Interviewer: What surface does the binder cover on its target, the chemotaxis protein CheW from a Deltaproteobacteria bacterium?

The target sequence: MEREAESPVLKQERDESLVSLEEMLYEGARLYEDKEVREEKRQWIVFRLHREYYGIEISKIKEILKRPKITPLPFGPPWISGVTNFRGNILSVTDLKRVLGLPKEEGVEETKMIVVESGSMETGVLVDEVLDSVEVSIDQMEPLPHLLREEMEGVLEGAWRWGEKWVGLVHIEKLLEKGSEGRDEESSIWSVF

The starting minibinder: MPFQLPFPPSIFFYVALFFLETDNDEDEEMRELVIRQARQFLNSDLDDEESRRLKRFLRRFLQ

Predicted structure:
Amino acid sequence: MEREAESPVLKQERDESLVSLEEMLYEGARLYEDKEVREEKRQWIVFRLHREYYGIEISKIKEILKRPKITPLPFGPPWISGVTNFRGNILSVTDLKRVLGLPKEEGVEETKMIVVESGSMETGVLVDEVLDSVEVSIDQMEPLPHLLREEMEGVLEGAWRWGEKWVGLVHIEKLLEKGSEGRDEESSIWSVF
Amino acid sequence: MPFQLPFPPSIFFYVALFFLETDNDEDEEMRELVIRQARQFLNSDLDDEESRRLKRFLRRFLQ
């Protein structure tokens, strides 16, 4: 006779399985209006550039390597450090510090390269240190009010609080588009020939 | 099979310029990769305007 007159949630606790509880919470979110309950979680690799922290979504990472030999391109775009051999093919290497408006420290070399891809496009990015992997839900991602360097606009998709640190979340598709932006490349490039 | 560049044709232009026109032998392994990838690009079906211009440039060095 006793209806669960209070709340259906109380009955759900009786199952007592952690997996079962997760299933019930997930199903409950589907039954109520979805205002703020999007539980999409994305995995990120956190890395350091200078004194700042950034993340690249694992689904966009093809490989993480020790810094390889990089052949500089002295007259290429300033955000391209050079090229390297990756799995028998040419891979451009993007100067992510320059893209993000960070200084380069004398006598400090990036120790790792992260190969990122989206669609047919790929590039290697040099990082100072690879730190950890983290899981970030979309509702934990914040706008970028505290990362105000002009260079950051358009290449980050948000920020996330990782302990006492802010992590800038890199938008890989926009990073890969960076090589084409900001110039009339057909006019400029081809006029040399 | 459609060939696709992993980076914009404008980037490949700078790569080809450095390794093919300046006769750079500083990194012969990389130069060989550039030549191989340039030949693959030349043989591709890509025919948008940027690709046609890049193909015209590359033919100067690979004949």

Designer: A largely hydrophobic one, spanning the target's loop from T71 to I80, the strands around V83, I90 and E122, and I189, W190 and F193 near its C-terminus. The binder meets it with an N-terminal loop and three helices. All structures and binding effects here come from a model, with nothing measured in an assay.

Interviewer: The first round mutates the binder with E50Y. What does that glutamate face?

Designer: It sits in helix 3, near the like charge of target E185. Predicted binding is reduced. The tyrosine hydrogen-bonds to target E186 and rests against W190, so the contacts don't explain the loss.

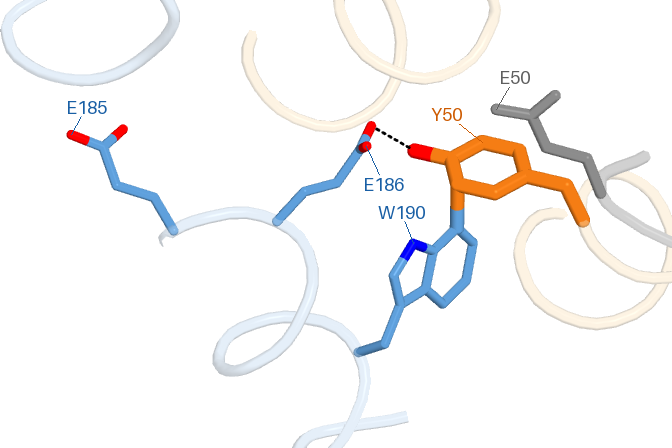
E50Y near target E185, E186 and W190, with the old side chain gray, the new one orange and target residues blue. Dashes in these pictures mark polar contacts in a single prediction; the text follows the consensus of the predictions, so the two can differ.

Interviewer: And L54R, in the same helix?

Designer: The leucine lies against target W190. The mutant ranks lower. Arginine finds no stable partner, and the N-terminal loop loses hydrogen bonds to target S120 and E122. A charge probably suits this aromatic patch poorly.

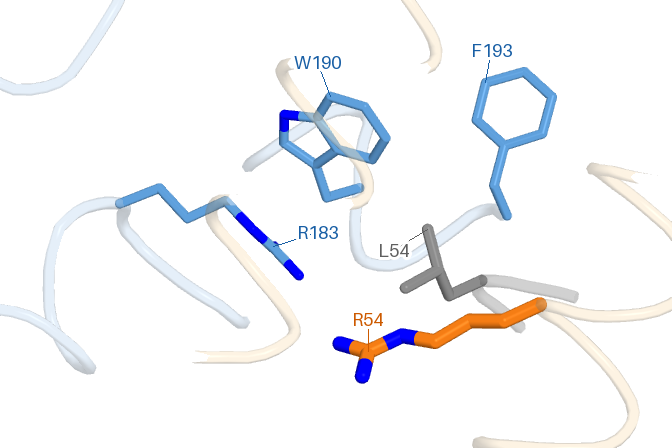
L54R with target R183, W190 and F193.

Interviewer: What if D27N accompanies L54R?

Designer: D27, in the loop before helix 2, forms a salt bridge with target K69 and a hydrogen bond with T71, while L54 covers W190. The pair underperforms in silico. N27 only grazes target T71, and R54 brushes F193. Since L54R ranks lower alone, D27N cannot be assigned the blame.

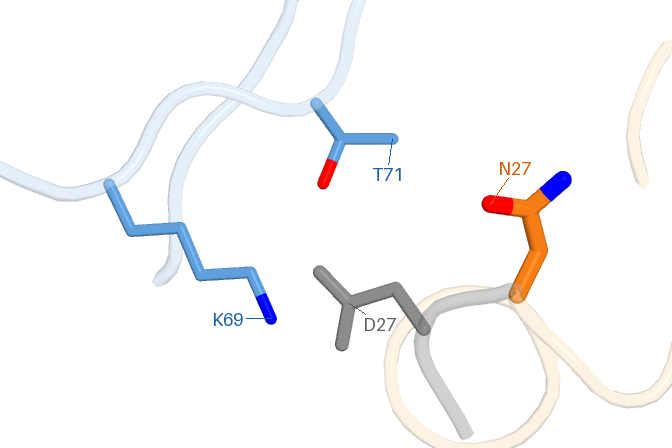
D27N with target K69 and T71.

Interviewer: How about Q37E?

Designer: This helix 2 glutamine leans on target I90. Predicted binding is unchanged. Glutamate keeps that contact, plausibly because its shape is so similar.

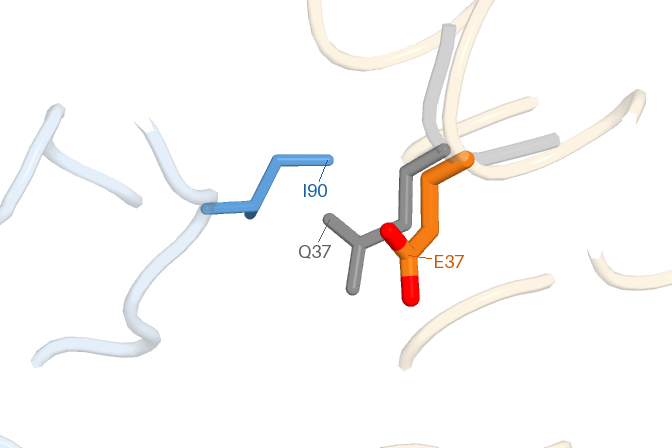
Q37E with target I90.

Interviewer: What does L17E do?

Designer: It replaces a helix 1 leucine that touches target F75. The design ranks about level with the parent sequence. Glutamate merely skims target I189, suggesting that the leucine's contact contributes little.

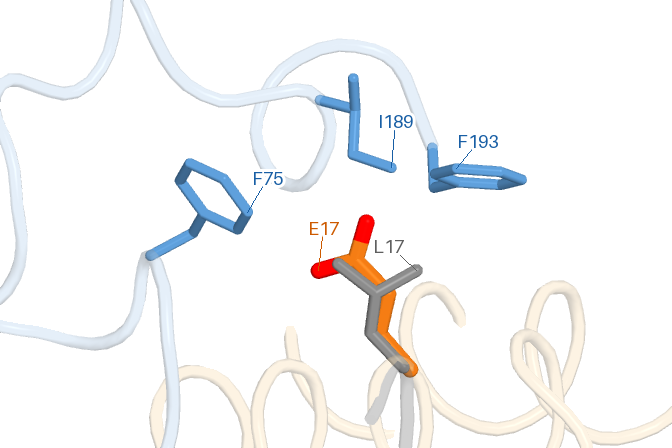
L17E with target F75, I189 and F193.

Interviewer: And nearby Y14Q?

Designer: The tyrosine nestles among target F75, G76, P77 and I189. Predicted affinity decreases. Glutamine keeps F75 and hydrogen-bonds to the G76 backbone but loses P77 and I189, so the ring's broad surface seems to matter.

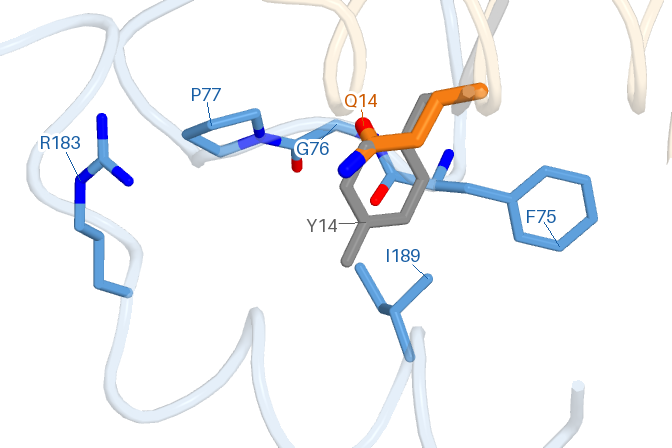
Y14Q with target F75, G76, P77, R183 and I189.

Interviewer: What about D27E?

Designer: It lengthens the acid that pairs with target K69 and T71. Predicted binding holds steady. Glutamate preserves the salt bridge and hydrogen bond, so the loop apparently accommodates the extra length.

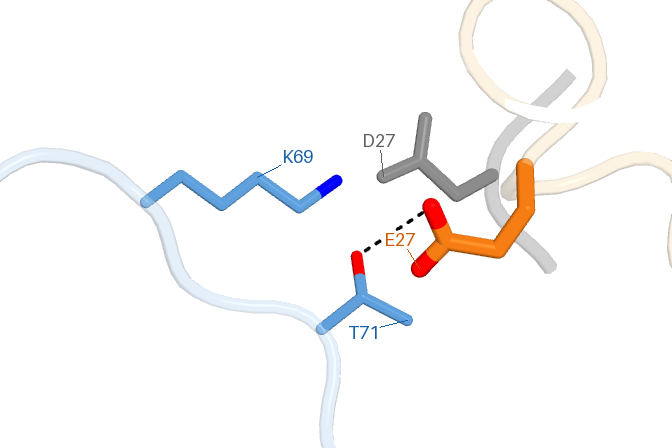
D27E with target K69 and T71.

Interviewer: How does F57L fare?

Designer: F57, in helix 3, meets target F193. The mutation is expected to hurt. Leucine reaches both W190 and F193, but binder F13 and L54 lose touch with W190. The larger ring may hold this cluster together.

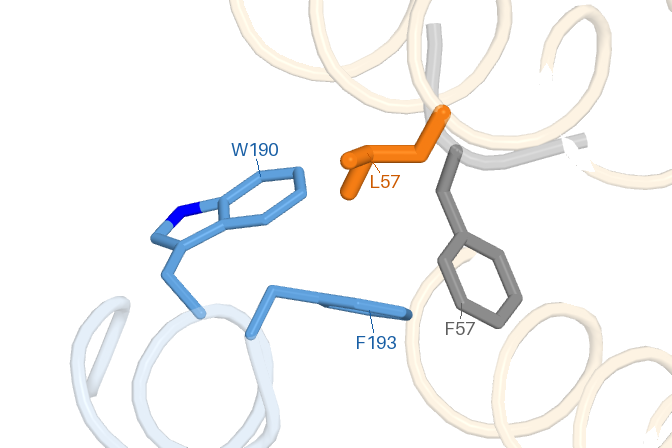
F57L with target W190 and F193.

Interviewer: Next come F7E and I11R together.

Designer: F7, in the N-terminal loop, lies on target I90, and I11, in helix 1, on P77 and I80. This design ranks lower, and the model cannot place it reliably. Charges on hydrophobic surface are a plausible cause, though neither mutation is isolated.

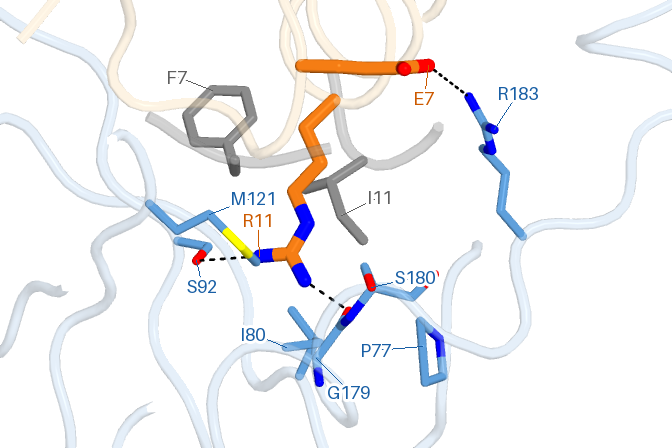
I11R and F7E with target P77, I80, S92, M121, G179, S180 and R183.

Interviewer: And F13M with Y14V?

Designer: In helix 1, F13 contacts target I189, W190 and F193, while Y14 spans F75 to P77 and I189. Predicted binding is reduced. Methionine keeps the phenylalanine's partners, but valine retains only F75. That echoes Y14Q, although F13M may contribute too.

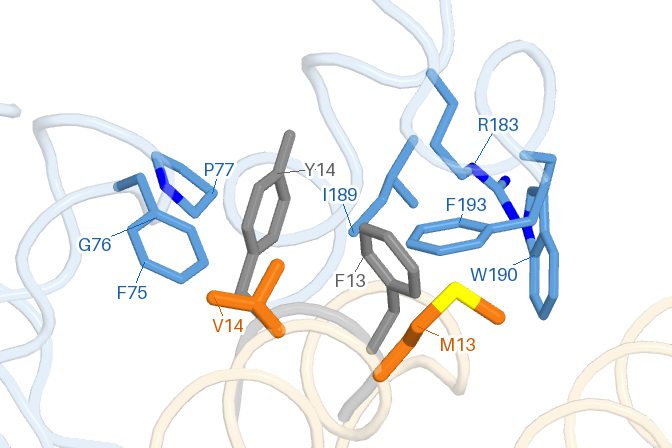
Y14V and F13M with target F75, G76, P77, R183, I189, W190 and F193.

Interviewer: What happens with L33F?

Designer: The leucine, in helix 2, fits against target N85 and G88. Predicted affinity decreases sharply. No trustworthy binding arrangement emerges, so any reason is a guess, but a rigid ring may be too bulky so close to the target's backbone.

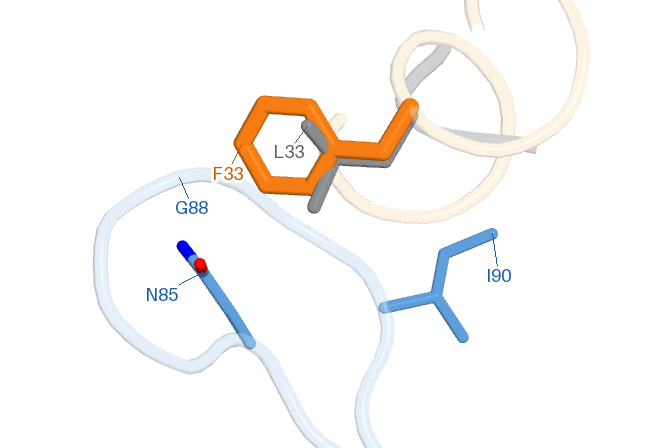
L33F with target N85, G88 and I90.

Interviewer: And P6N, in the N-terminal loop?

Designer: The proline rests on target E122, and their backbones share a hydrogen bond. Predicted binding is improved, making this the new parent sequence. Asparagine keeps those contacts and adds hydrogen bonds to target E122 and the I90 backbone, although binder Q4 loses its bond to S120. The gain probably comes from hydrogen-bond donors, which proline lacks.

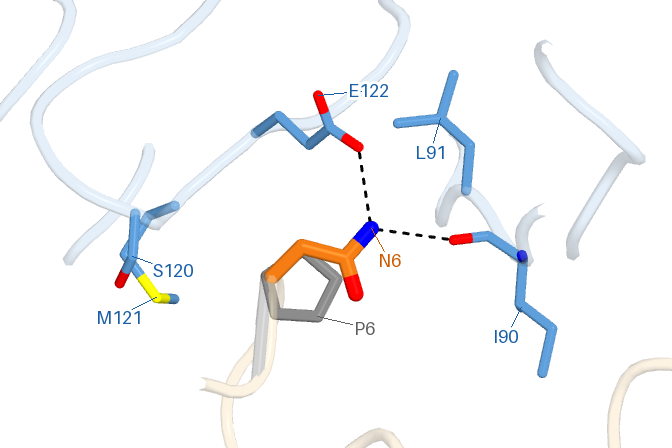
P6N with target I90, L91, S120, M121 and E122.

Interviewer: On that background, what does E50D do?

Designer: In this parent sequence, E50 touches target W190. The ranking is essentially unchanged. Aspartate keeps the contact and adds a hydrogen bond to W190, with no evident benefit.

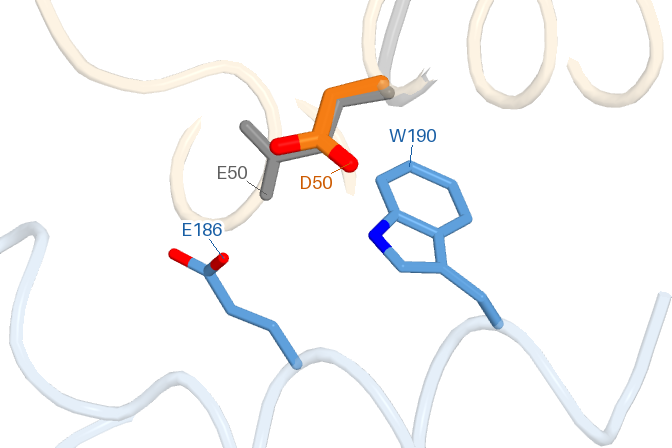
E50D with target E186 and W190.

Interviewer: What about F12M with V34I?

Designer: F12, in helix 1, brushes target I90, and V34, in helix 2, sits against it. The combination underperforms in silico. Both replacements keep those contacts, but binder I11, F18 and F19 lose target I80, L73 and V83, respectively. Helix 1 may shift, though either mutation could be responsible.

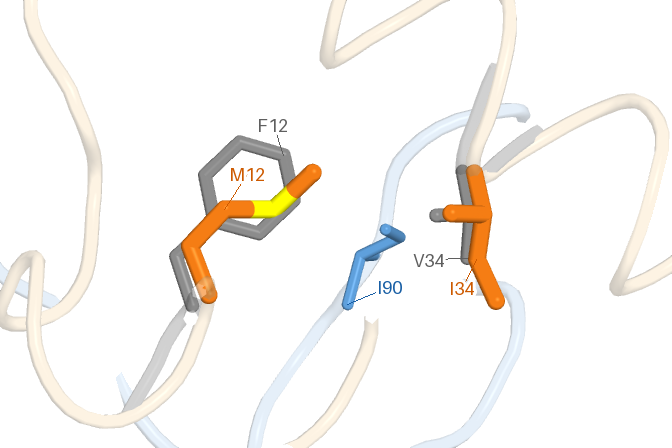
V34I and F12M with target I90.

Interviewer: And L17R with D27L?

Designer: L17 touches target F75, and D27 bonds with K69 and T71. Together the mutations are expected to help, and both join the parent sequence. R17 has no lasting partner and L27 only grazes T71, so local contacts don't explain it. Farther away, binder Q4 and L5 gain hydrogen bonds to target S120. Neither mutation earns the credit alone, but the salt bridge looks dispensable.

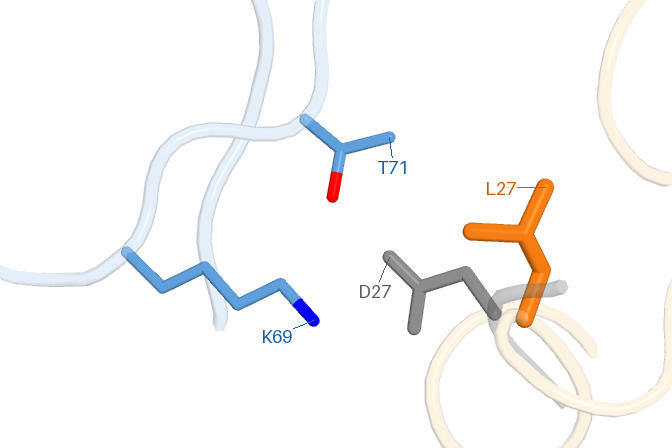
D27L with target K69 and T71.

Interviewer: How does F7M compare?

Designer: The phenylalanine lies on target I90. The mutant outperforms the parent sequence in silico and replaces it. Methionine lightly contacts target I90, S92 and M121, while binder V15 gains V83 and I11 loses P77. A flexible, uncharged side chain may let the binder settle better, but such faint contacts leave the reason uncertain.

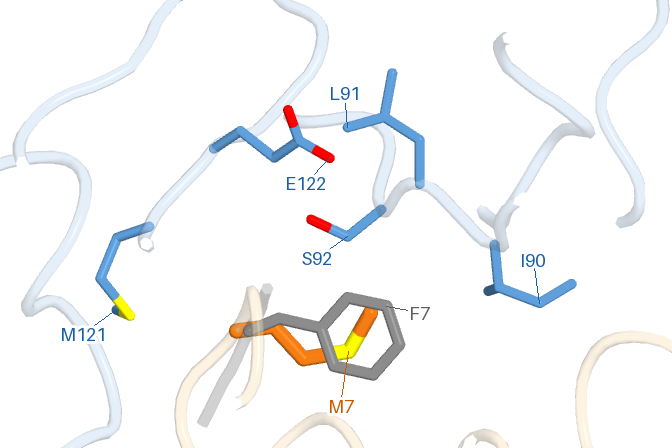
F7M with target I90, L91, S92, M121 and E122.

Interviewer: And F18Y?

Designer: This helix 1 ring covers target L73 and P74. Predicted affinity stays about the same, so the parent sequence stands. Tyrosine keeps both contacts, and its hydroxyl seems to add nothing.

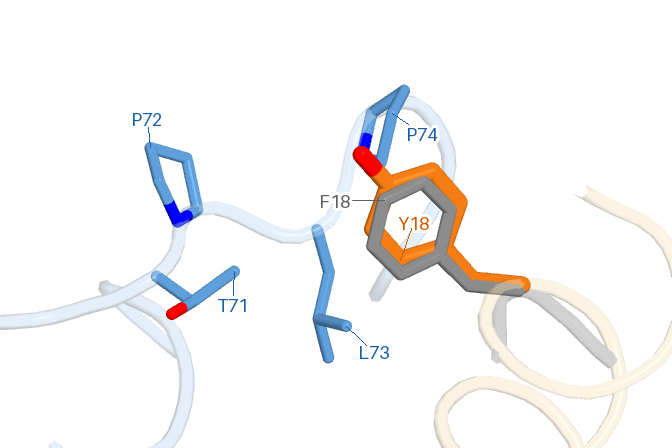
F18Y with target T71, P72, L73 and P74.

Interviewer: Which design comes out best overall?

Designer: The one carrying P6N, F7M, L17R and D27L. It ranks far higher than the start, with a confidently predicted interface.

Its sequence: MPFQLNMPPSIFFYVARFFLETDNDELEEMRELVIRQARQFLNSDLDDEESRRLKRFLRRFLQ

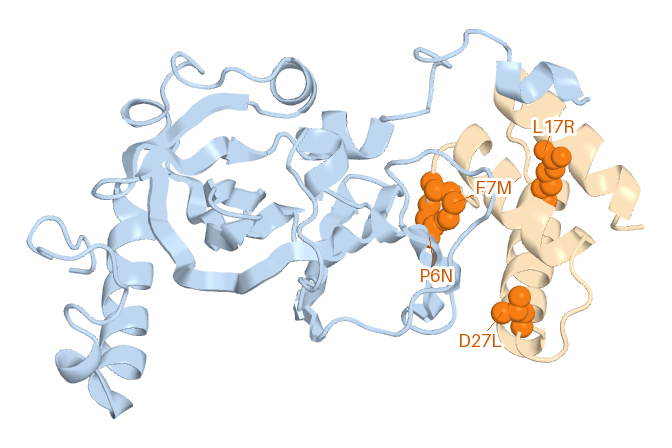
The whole final complex, with the target pale blue, the binder pale orange and side chains that differ from the start as orange spheres.

Interviewer: So what does this target want from a binder?

Designer: The predictions favor a hydrophobic core with hydrogen bonds at its edge. In the binder, that means aromatic Y14 against target F75 to P77 and I189, L54 and aromatic F57 against W190 and F193, and leucine at 33 beside N85 and G88. In the N-terminal loop, they favor asparagine at 6, bonding to target E122 and the I90 backbone, and methionine at 7.

Binder positions 17 and 27 appear tolerant, and 18, 37 and 50 accept conservative swaps. The predictions argue against smaller side chains at 14 or 57, a ring at 33, tyrosine at 50, arginine at 54, and charging 7 and 11 together.